Researcher: The target is Centromere protein J C-terminal domain-containing protein, from Pseudomonas.

Target sequence: MPWPTINFSIDPIALATLVINLGGVLNKDGSTSLPDGSLIDANQTSLKGPDGVIHHQDGRVEFPDGRIVWSDNTTEYPDGRVVWEDGTVRFPDGSKRYPDGLAFDANNKLISE

Starting minibinder sequence: QPPLSAFHRYFVRKIKKFAKESVRLNQRILKQNGVNVDVKLPFKEDDDDSDEDLSVEVVNEALSIAVDLQKYASEVVEAKRKAQ

Predicted structure:
Amino acid sequence: MPWPTINFSIDPIALATLVINLGGVLNKDGSTSLPDGSLIDANQTSLKGPDGVIHHQDGRVEFPDGRIVWSDNTTEYPDGRVVWEDGTVRFPDGSKRYPDGLAFDANNKLISE
Amino acid sequence: QPPLSAFHRYFVRKIKKFAKESVRLNQRILKQNGVNVDVKLPFKEDDDDSDEDLSVEVVNEALSIAVDLQKYASEVVEAKRKAQ
Repeated sequence: MPWPTINFSIDPIALATLVINLGGVLNKDGSTSLPDGSLIDANQTSLKGPDGVIHHQDGRVEFPDGRIVWSDNTTEYPDGRVVWEDGTVRFPDGSKRYPDGLAFDANNKLISE
Repeated sequence: QPPLSAFHRYFVRKIKKFAKESVRLNQRILKQNGVNVDVKLPFKEDDDDSDEDLSVEVVNEALSIAVDLQKYASEVVEAKRKAQ
């Protein structure tokens, strides 16, 4: 347990050698550009696809429009909203709206419609 | 459940694909130069998409094999160009 858990340790020199042979690039920052346009970060903790979607080892997926979708299907929007799978919304000010129409202010007090 | 496993499966599948492509390329180069090699990557033959068969150790072994073959193919091509 004294080792930090690097999620997995693909040999970066071998990967770079292989990828360069096929038309990829080892970048100055240590990231690897794959021949299909994908980008593996230097720590091998994220992979950006050619469509701009970034897959992270912690299970979140970052989209080019700024959305972050978590493995439980919770979505964080760039405007600060958080939307749960069930449709619950938390707004940037801390207020919440539930799918049944109930809404609460930032202090958890019910808002009469 | 294990979001780490899903990420690792996606990652190693992509590397597996490139290792297989490199071996195919370099075997073809060697054959064009009169050298036939039988290279086996440590992957199960019947399912390219199996992620549960791909440990980090297996993927690193496959990379090493592919890199060694690449180096050999380069040496053969250069030797043939210099010699008769």

Modeller: All structures and binding changes here are computational predictions, not observations.

Researcher: What do F7S and F11Y do in the binder's first helix? Phe7 rests against target Thr45, Ser46 and His55 through Gln57, while Phe11 meets target Phe8, Ile10, Ile40, Gln44 and Leu47.

Modeller: They are predicted to weaken binding greatly relative to the start. No reliable binding arrangement emerges. Serine removes a broad ring, and tyrosine may bury a hydroxyl in a mostly nonpolar pocket, so either could be responsible.

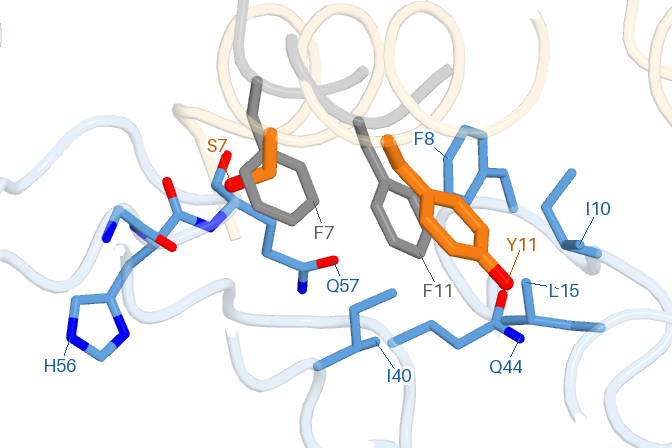
F7S and F11Y are overlaid on the earlier pose near target Phe8, Ile40 and His55, with old side chains gray, new ones orange and target residues blue. Dashes in these pictures mark polar contacts in a single prediction; the description keeps to bonds found in a majority of the models.

Researcher: And P3H with F11K? Binder Pro3, in a loop, only grazes target Gln57, Asp58, Gly59 and Ser71, whereas Phe11 occupies that pocket.

Modeller: This variant underperforms the start badly in silico, and its placement is uncertain. Putting lysine's charge among hydrophobic side chains is the likelier problem, though the replacements are not separated.

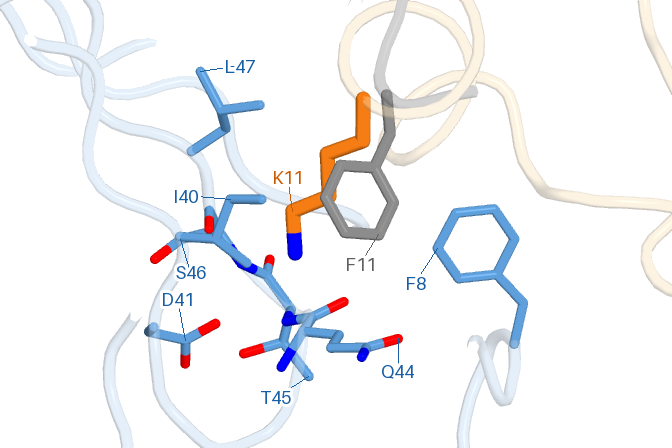
F11K is overlaid on the earlier pose beside target Phe8, Ile40 and Leu47.

Researcher: What about H8E and Q70N? Binder His8 touches target Phe8, and Gln70, on the second helix, touches target Asn21.

Modeller: That is a predicted gain, and the variant becomes the running best. Both positions keep their partners. Elsewhere, binder Ser22 gains a hydrogen bond to target Asn21, and binder Ala66 and Val67 reach target Leu18. The helices may settle more snugly, but neither replacement can be credited alone.

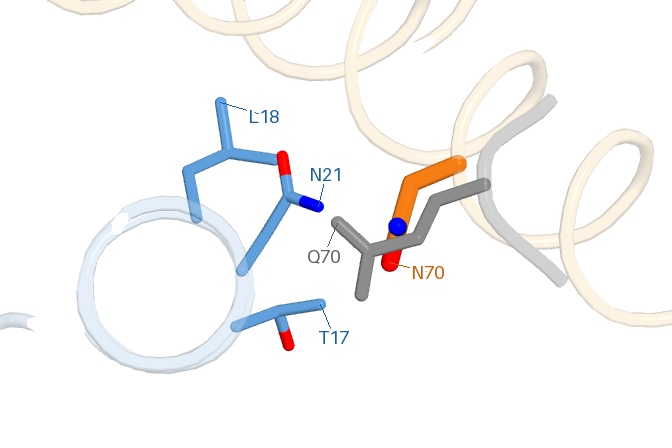
Q70N appears with target Thr17, Leu18 and Asn21.

Researcher: On that background, how do F11Y and N60M fare? Phe11 fills its pocket, and Asn60, on the binder's second helix, touches target Ile10 and hydrogen-bonds to the backbone of target Ser9 and Asp11.

Modeller: The modelled interface deteriorates sharply, leaving no trustworthy pose. Methionine's side chain cannot reproduce those hydrogen bonds, and the tyrosine hydroxyl is again a suspect.

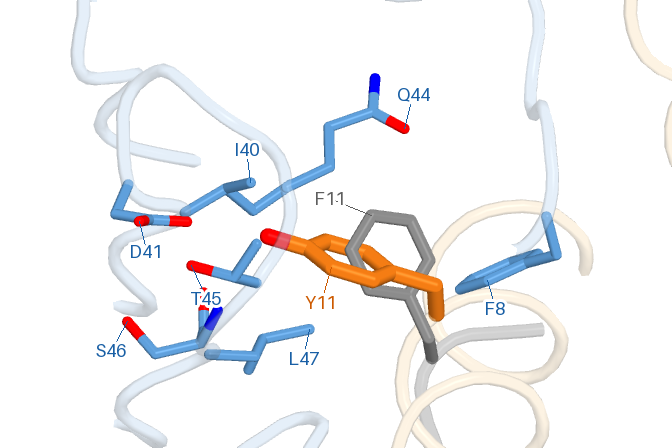
F11Y is superimposed on the earlier pose among target Phe8, Ile40, Gln44 and Leu47.

Researcher: Take E8V and L63Y. Binder Glu8 lies against target Phe8, and Leu63, in the second helix, against target Ala14.

Modeller: This is expected to be a much weaker binder. Its contacts are unclear, but tyrosine may be too bulky to sit against the target's helix.

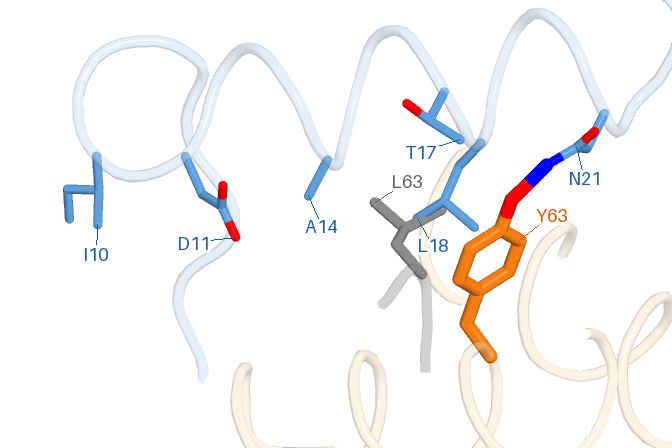
L63Y is shown near target Ile10, Ala14 and Leu18.

Researcher: How about S22V with A66Y? Binder Ser22 touches target Leu18 and Leu22 besides bonding to Asn21, and binder Ala66 also meets Leu18.

Modeller: The predicted loss is large, with no dependable docking. Valine gives up the hydroxyl, and tyrosine probably crowds a space suited to alanine.

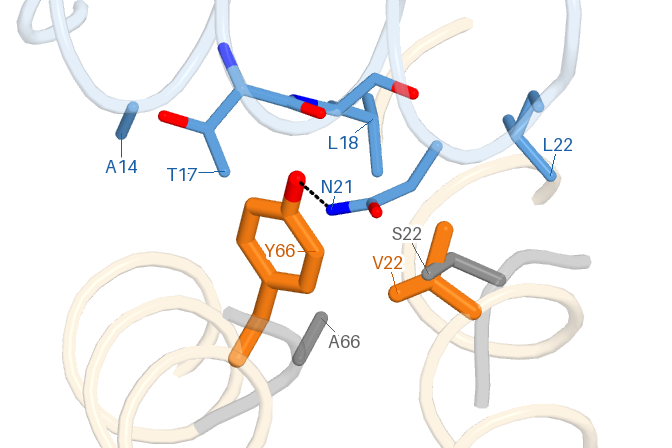
S22V and A66Y are drawn with target Leu18, Asn21 and Leu22.

Researcher: What of F18E and A66W? Phe18, on the binder's first helix, covers target Leu15, Leu18, Val19, Leu22, Leu34 and Pro35, sharing Leu18 with binder Ala66.

Modeller: The pair is predicted to weaken binding severely, and the binder cannot be placed with confidence. A carboxylate should suit that oily patch poorly, while tryptophan may not fit at 66.

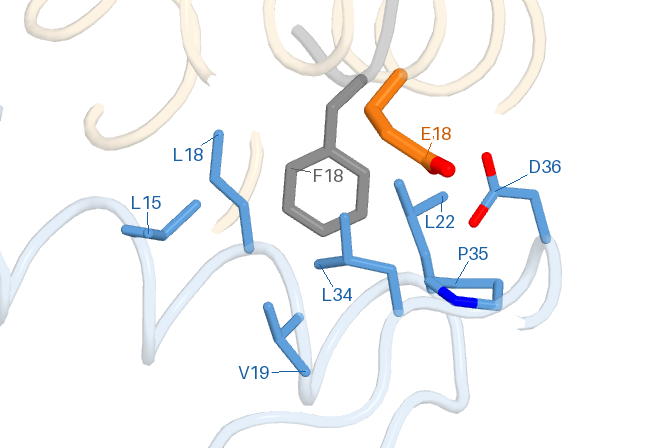
F18E is laid onto the earlier pose by target Leu15, Val19, Leu22 and Leu34.

Researcher: And V56A with L63M, both in the second helix? Binder Val56 contacts target Phe8, and Leu63 contacts target Ala14.

Modeller: The variant falls far below the running best in silico. Its geometry is too uncertain to explain why, though alanine would offer Phe8 less nonpolar surface.

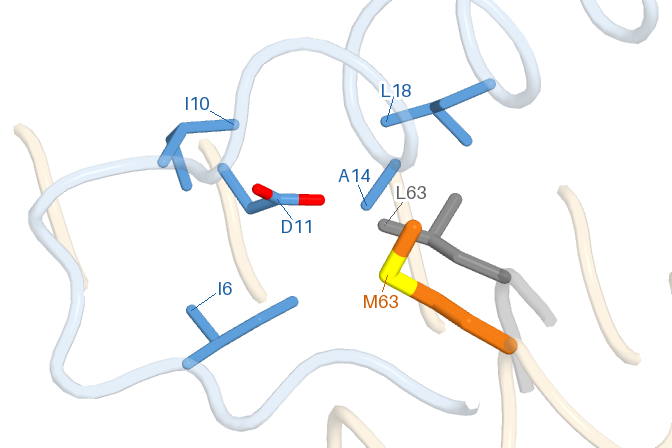
L63M appears near target Ile10, Ala14 and Leu18.

Researcher: What happens with Y10Q and F18K? Binder Tyr10, in the first helix, leans on target Leu47 and His55, and Phe18 covers the leucine-rich patch.

Modeller: Binding is expected to be far weaker, and no convincing complex forms. Both charges at 18 now accompany losses, suggesting a need for a nonpolar residue, although each comes with another replacement.

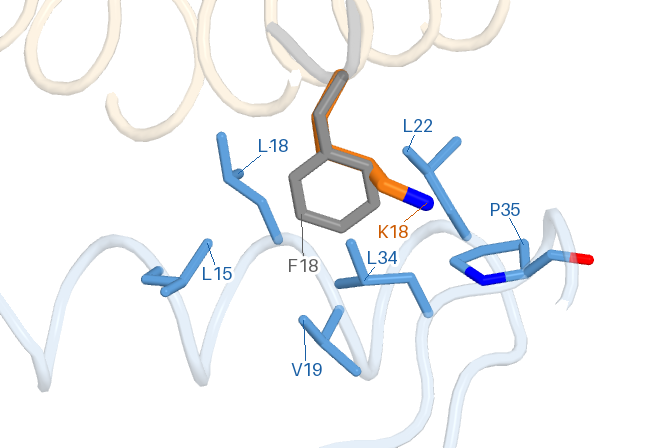
F18K is overlaid on the earlier pose near target Leu18, Leu22 and Pro35.

Researcher: Consider V12L and I15M in the first helix. Binder Val12 just brushes target Phe8 and Ile10, while Ile15 meets target Leu15.

Modeller: The modelled interface improves, and both are carried forward. Leu12 now contacts target Ile10, and Met15 reaches target Ile10 and Ile40. The longer side chains plausibly fill this hydrophobic region better, even though binder Glu21 and Leu63 ease away from target Leu22 and Ala14, respectively.

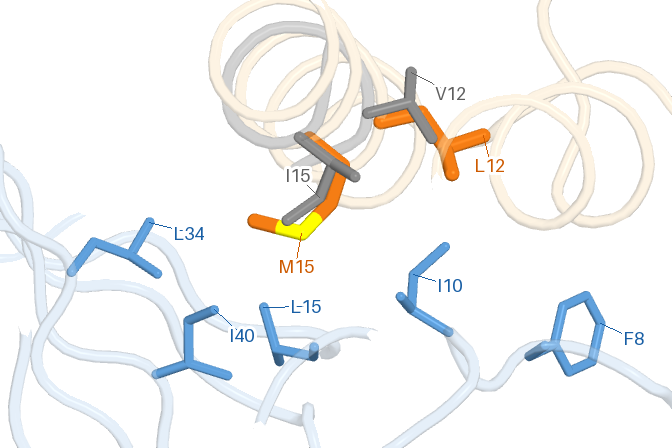
V12L and I15M are shown with target Phe8, Ile10, Leu15 and Ile40.

Researcher: How do F7Y and F18I compare? Binder Phe7 still lies by target Thr45, Ser46 and His55 through Gln57, and Phe18 spans its patch.

Modeller: Predicted binding is about the same, so the running best stays. Tyr7 adds target Pro4 and a hydrogen bond to the backbone of target Gln44, while Ile18 retains only target Leu22 and Pro35. Binder Glu8, Phe11 and Leu12 pick up target Ile6, with the first two losing other contacts. Gains and losses may cancel.

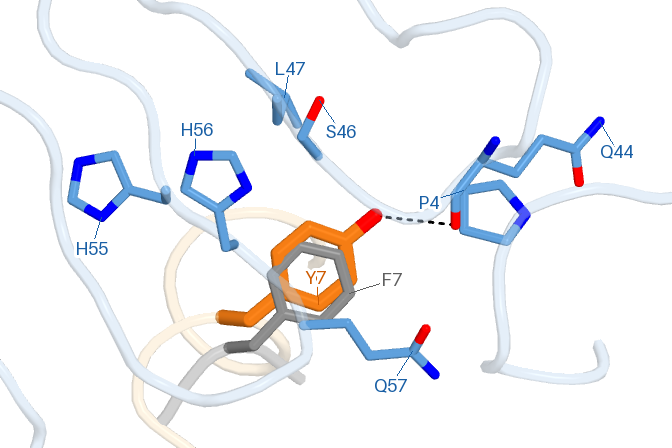
F7Y appears with target Pro4, Gln44 and His55.

Researcher: And S22T with L25N, both in the first helix? In the running best, binder Ser22 touches target Leu18, and binder Leu25 touches target Leu22.

Modeller: They bring a large predicted loss. Thr22 shifts to target Leu22, Asn25 has no consistent partner, and binder Lys14 loses target Leu34. Removing hydrophobic cover at 25 is a plausible cause, though threonine may contribute.

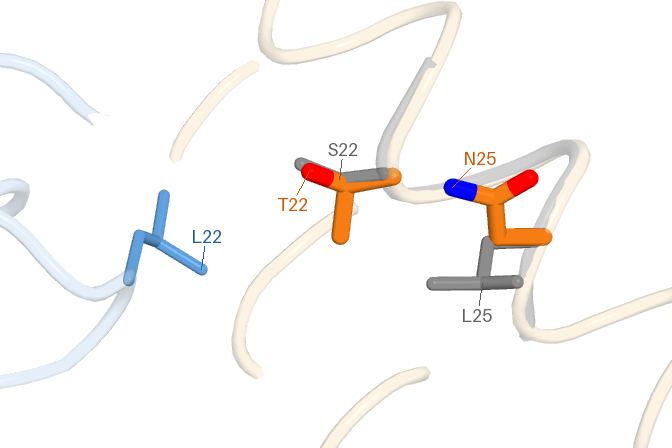
S22T and L25N are shown by target Leu22, with the old binder laid onto the new pose.

Researcher: What about Y10A and L63V? Binder Tyr10 contacts target Leu47 and His55, while Leu63 now only skims target Ile10, Ala14 and Leu18.

Modeller: This variant underperforms heavily in silico. Val63 settles against target Ala14 and Leu18, and some contacts appear elsewhere, but Ala10 hardly reaches target Leu47. Binder Phe11 also loses target Ile10, Gln44 and Leu47, so bulk at binder position 10 may help seat its neighbour.

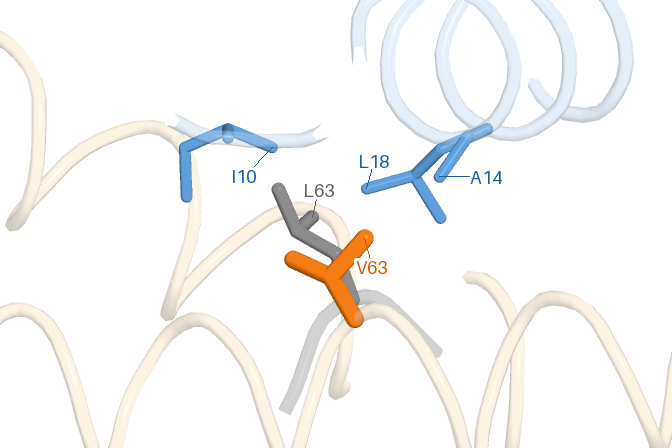
L63V is drawn beside target Ile10, Ala14 and Leu18.

Researcher: How do F7I and E8R fare? Binder Phe7 covers the surface around target Thr45 and His55, and Glu8 meets target Phe8.

Modeller: The modelled interface deteriorates greatly, with no clear placement. Branched isoleucine may be a poor substitute for a flat ring, and the charge reversal could also matter.

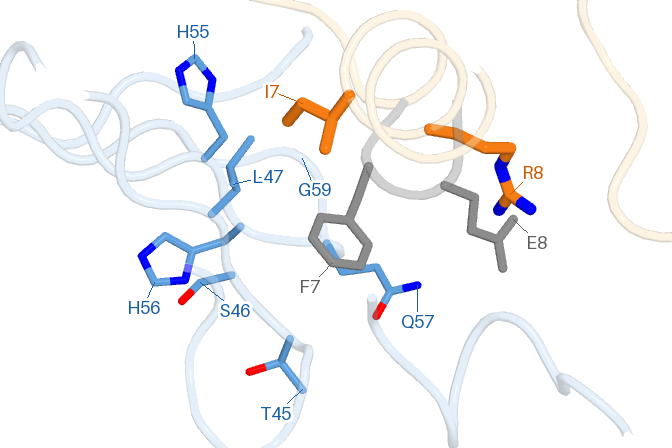
F7I and E8R appear with target Thr45, Ser46, His55 and Gln57.

Researcher: Take Y10I and L25F. Binder Tyr10 sits against target Leu47 and His55, and Leu25 against target Leu22.

Modeller: The variant outperforms the running best in silico and takes its place. Binder Ile10 keeps target His55, and Phe25 keeps target Leu22. Binder Lys14 gains target Ser38 and Asn70 gains target Leu18, although Leu12 loses target Ile10. Isoleucine may preserve enough bulk while phenylalanine covers the leucine more broadly, but their shares are unknown.

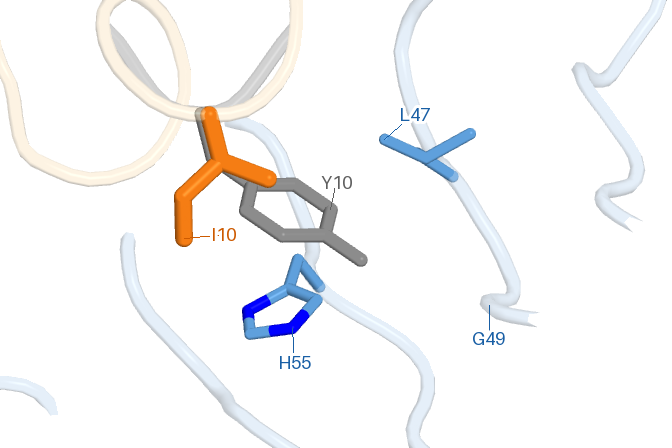
Y10I is shown with target Leu47, Gly49 and His55.

Researcher: What do F7Y and S22L do from there? Binder Phe7 touches target Phe8 as well as its earlier partners, and Ser22 lies against target Leu18 and Leu22.

Modeller: They are predicted to weaken binding drastically, and the pose is unresolved. Since F7Y is tolerated alongside F18I, crowding by leucine at binder position 22 seems the likelier cause.

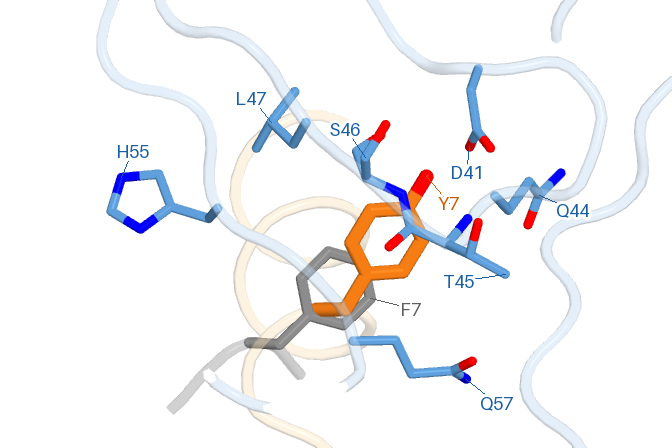
F7Y is superimposed on the earlier pose near target Gln44, Thr45 and His55.

Researcher: And L63I with A66M? Binder Leu63 lightly brushes target Ile10, Ala14 and Leu18, and Ala66 rests on that same Leu18.

Modeller: A much weaker binder is expected, with no reliable contacts to inspect. This fits limited room at 66, although a changed shape at 63 could hurt too.

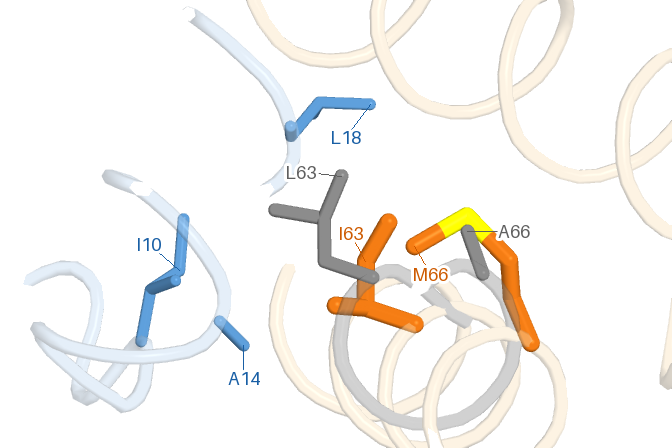
L63I and A66M are drawn with target Ile10, Ala14 and Leu18.

Researcher: What about F18L and Q32K? Binder Phe18 contacts target Leu15, Leu18, Val19, Leu22 and Pro35, while Gln32, further along the first helix, has no lasting target contact.

Modeller: The prediction is essentially unchanged, so neither is kept. The new leucine holds target Leu18, Leu22 and Pro35, and Lys32 stays unengaged. Binder Ser22 hydrogen-bonds to target Asn21, which Phe25 also reaches. Binder Leu12 regains target Ile10, while Asn70 loses target Leu18. These adjustments may offset the smaller side chain.

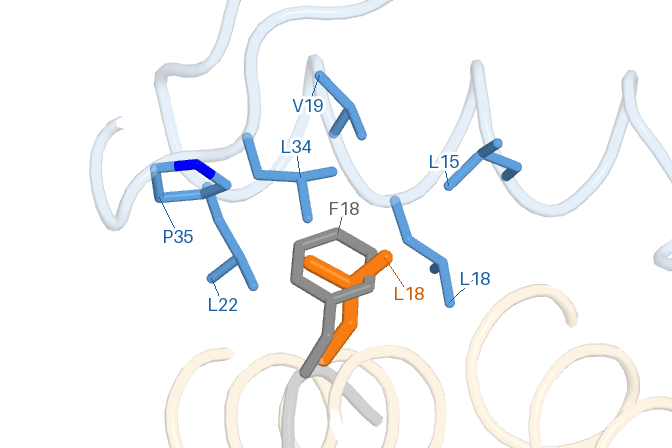
F18L appears among target Leu15, Leu18, Leu22 and Pro35.

Researcher: How do E8D and A66K fare? Binder Glu8 touches target Phe8, and Ala66 touches target Leu18.

Modeller: The predicted loss is large, and no credible arrangement emerges. Lysine would bring length and charge against a leucine, which seems more disruptive than shortening the acid, though neither is isolated.

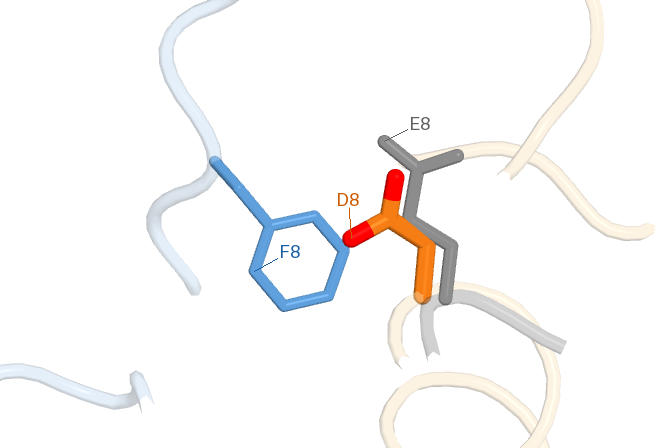
E8D is laid onto the earlier pose beside target Phe8.

Researcher: Which design is best overall?

Modeller: The one carrying H8E, Y10I, V12L, I15M, L25F and Q70N, which is expected to be a far stronger binder than the start and has a confidently modelled interface.

Its sequence: QPPLSAFERIFLRKMKKFAKESVRFNQRILKQNGVNVDVKLPFKEDDDDSDEDLSVEVVNEALSIAVDLNKYASEVVEAKRKAQ

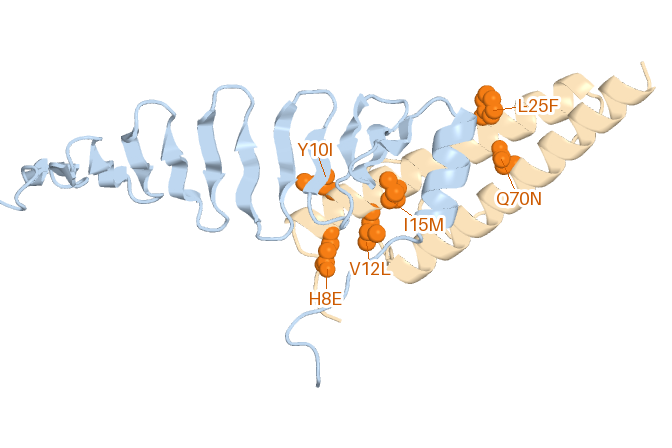
The whole final complex shows the target pale blue and the binder pale orange, with side chains that differ from the start as orange spheres.

Researcher: What does this target want from a binder?

Modeller: The predictions favor a broad nonpolar face on the first helix, although paired replacements make each positional preference an inference. They point to an aromatic ring at binder position 7 by target His55, and phenylalanine at 11 among target Phe8, Ile10, Ile40 and Leu47. Substantial hydrophobic side chains suit binder positions 10, 12, 15 and 25. Position 18 takes phenylalanine, with leucine or isoleucine apparently tolerated.

Polar anchors accompany that face: binder Lys14 forms a salt bridge with target Asp36 and a hydrogen bond with target Ser38, and binder Asn60 bonds to the target's backbone. Binder Glu8 and Asn70 are favored as a pair, and valines at 56, 59 and 67 supply nonpolar contacts from the second helix.

The predictions also favor keeping binder Ser22 and Ala66 small where they face the target's helix. They argue against charge at 11 or 18, tyrosine at 11, and stripping hydrophobic bulk from 7, 10 or 25, and they give no support for replacing Leu63.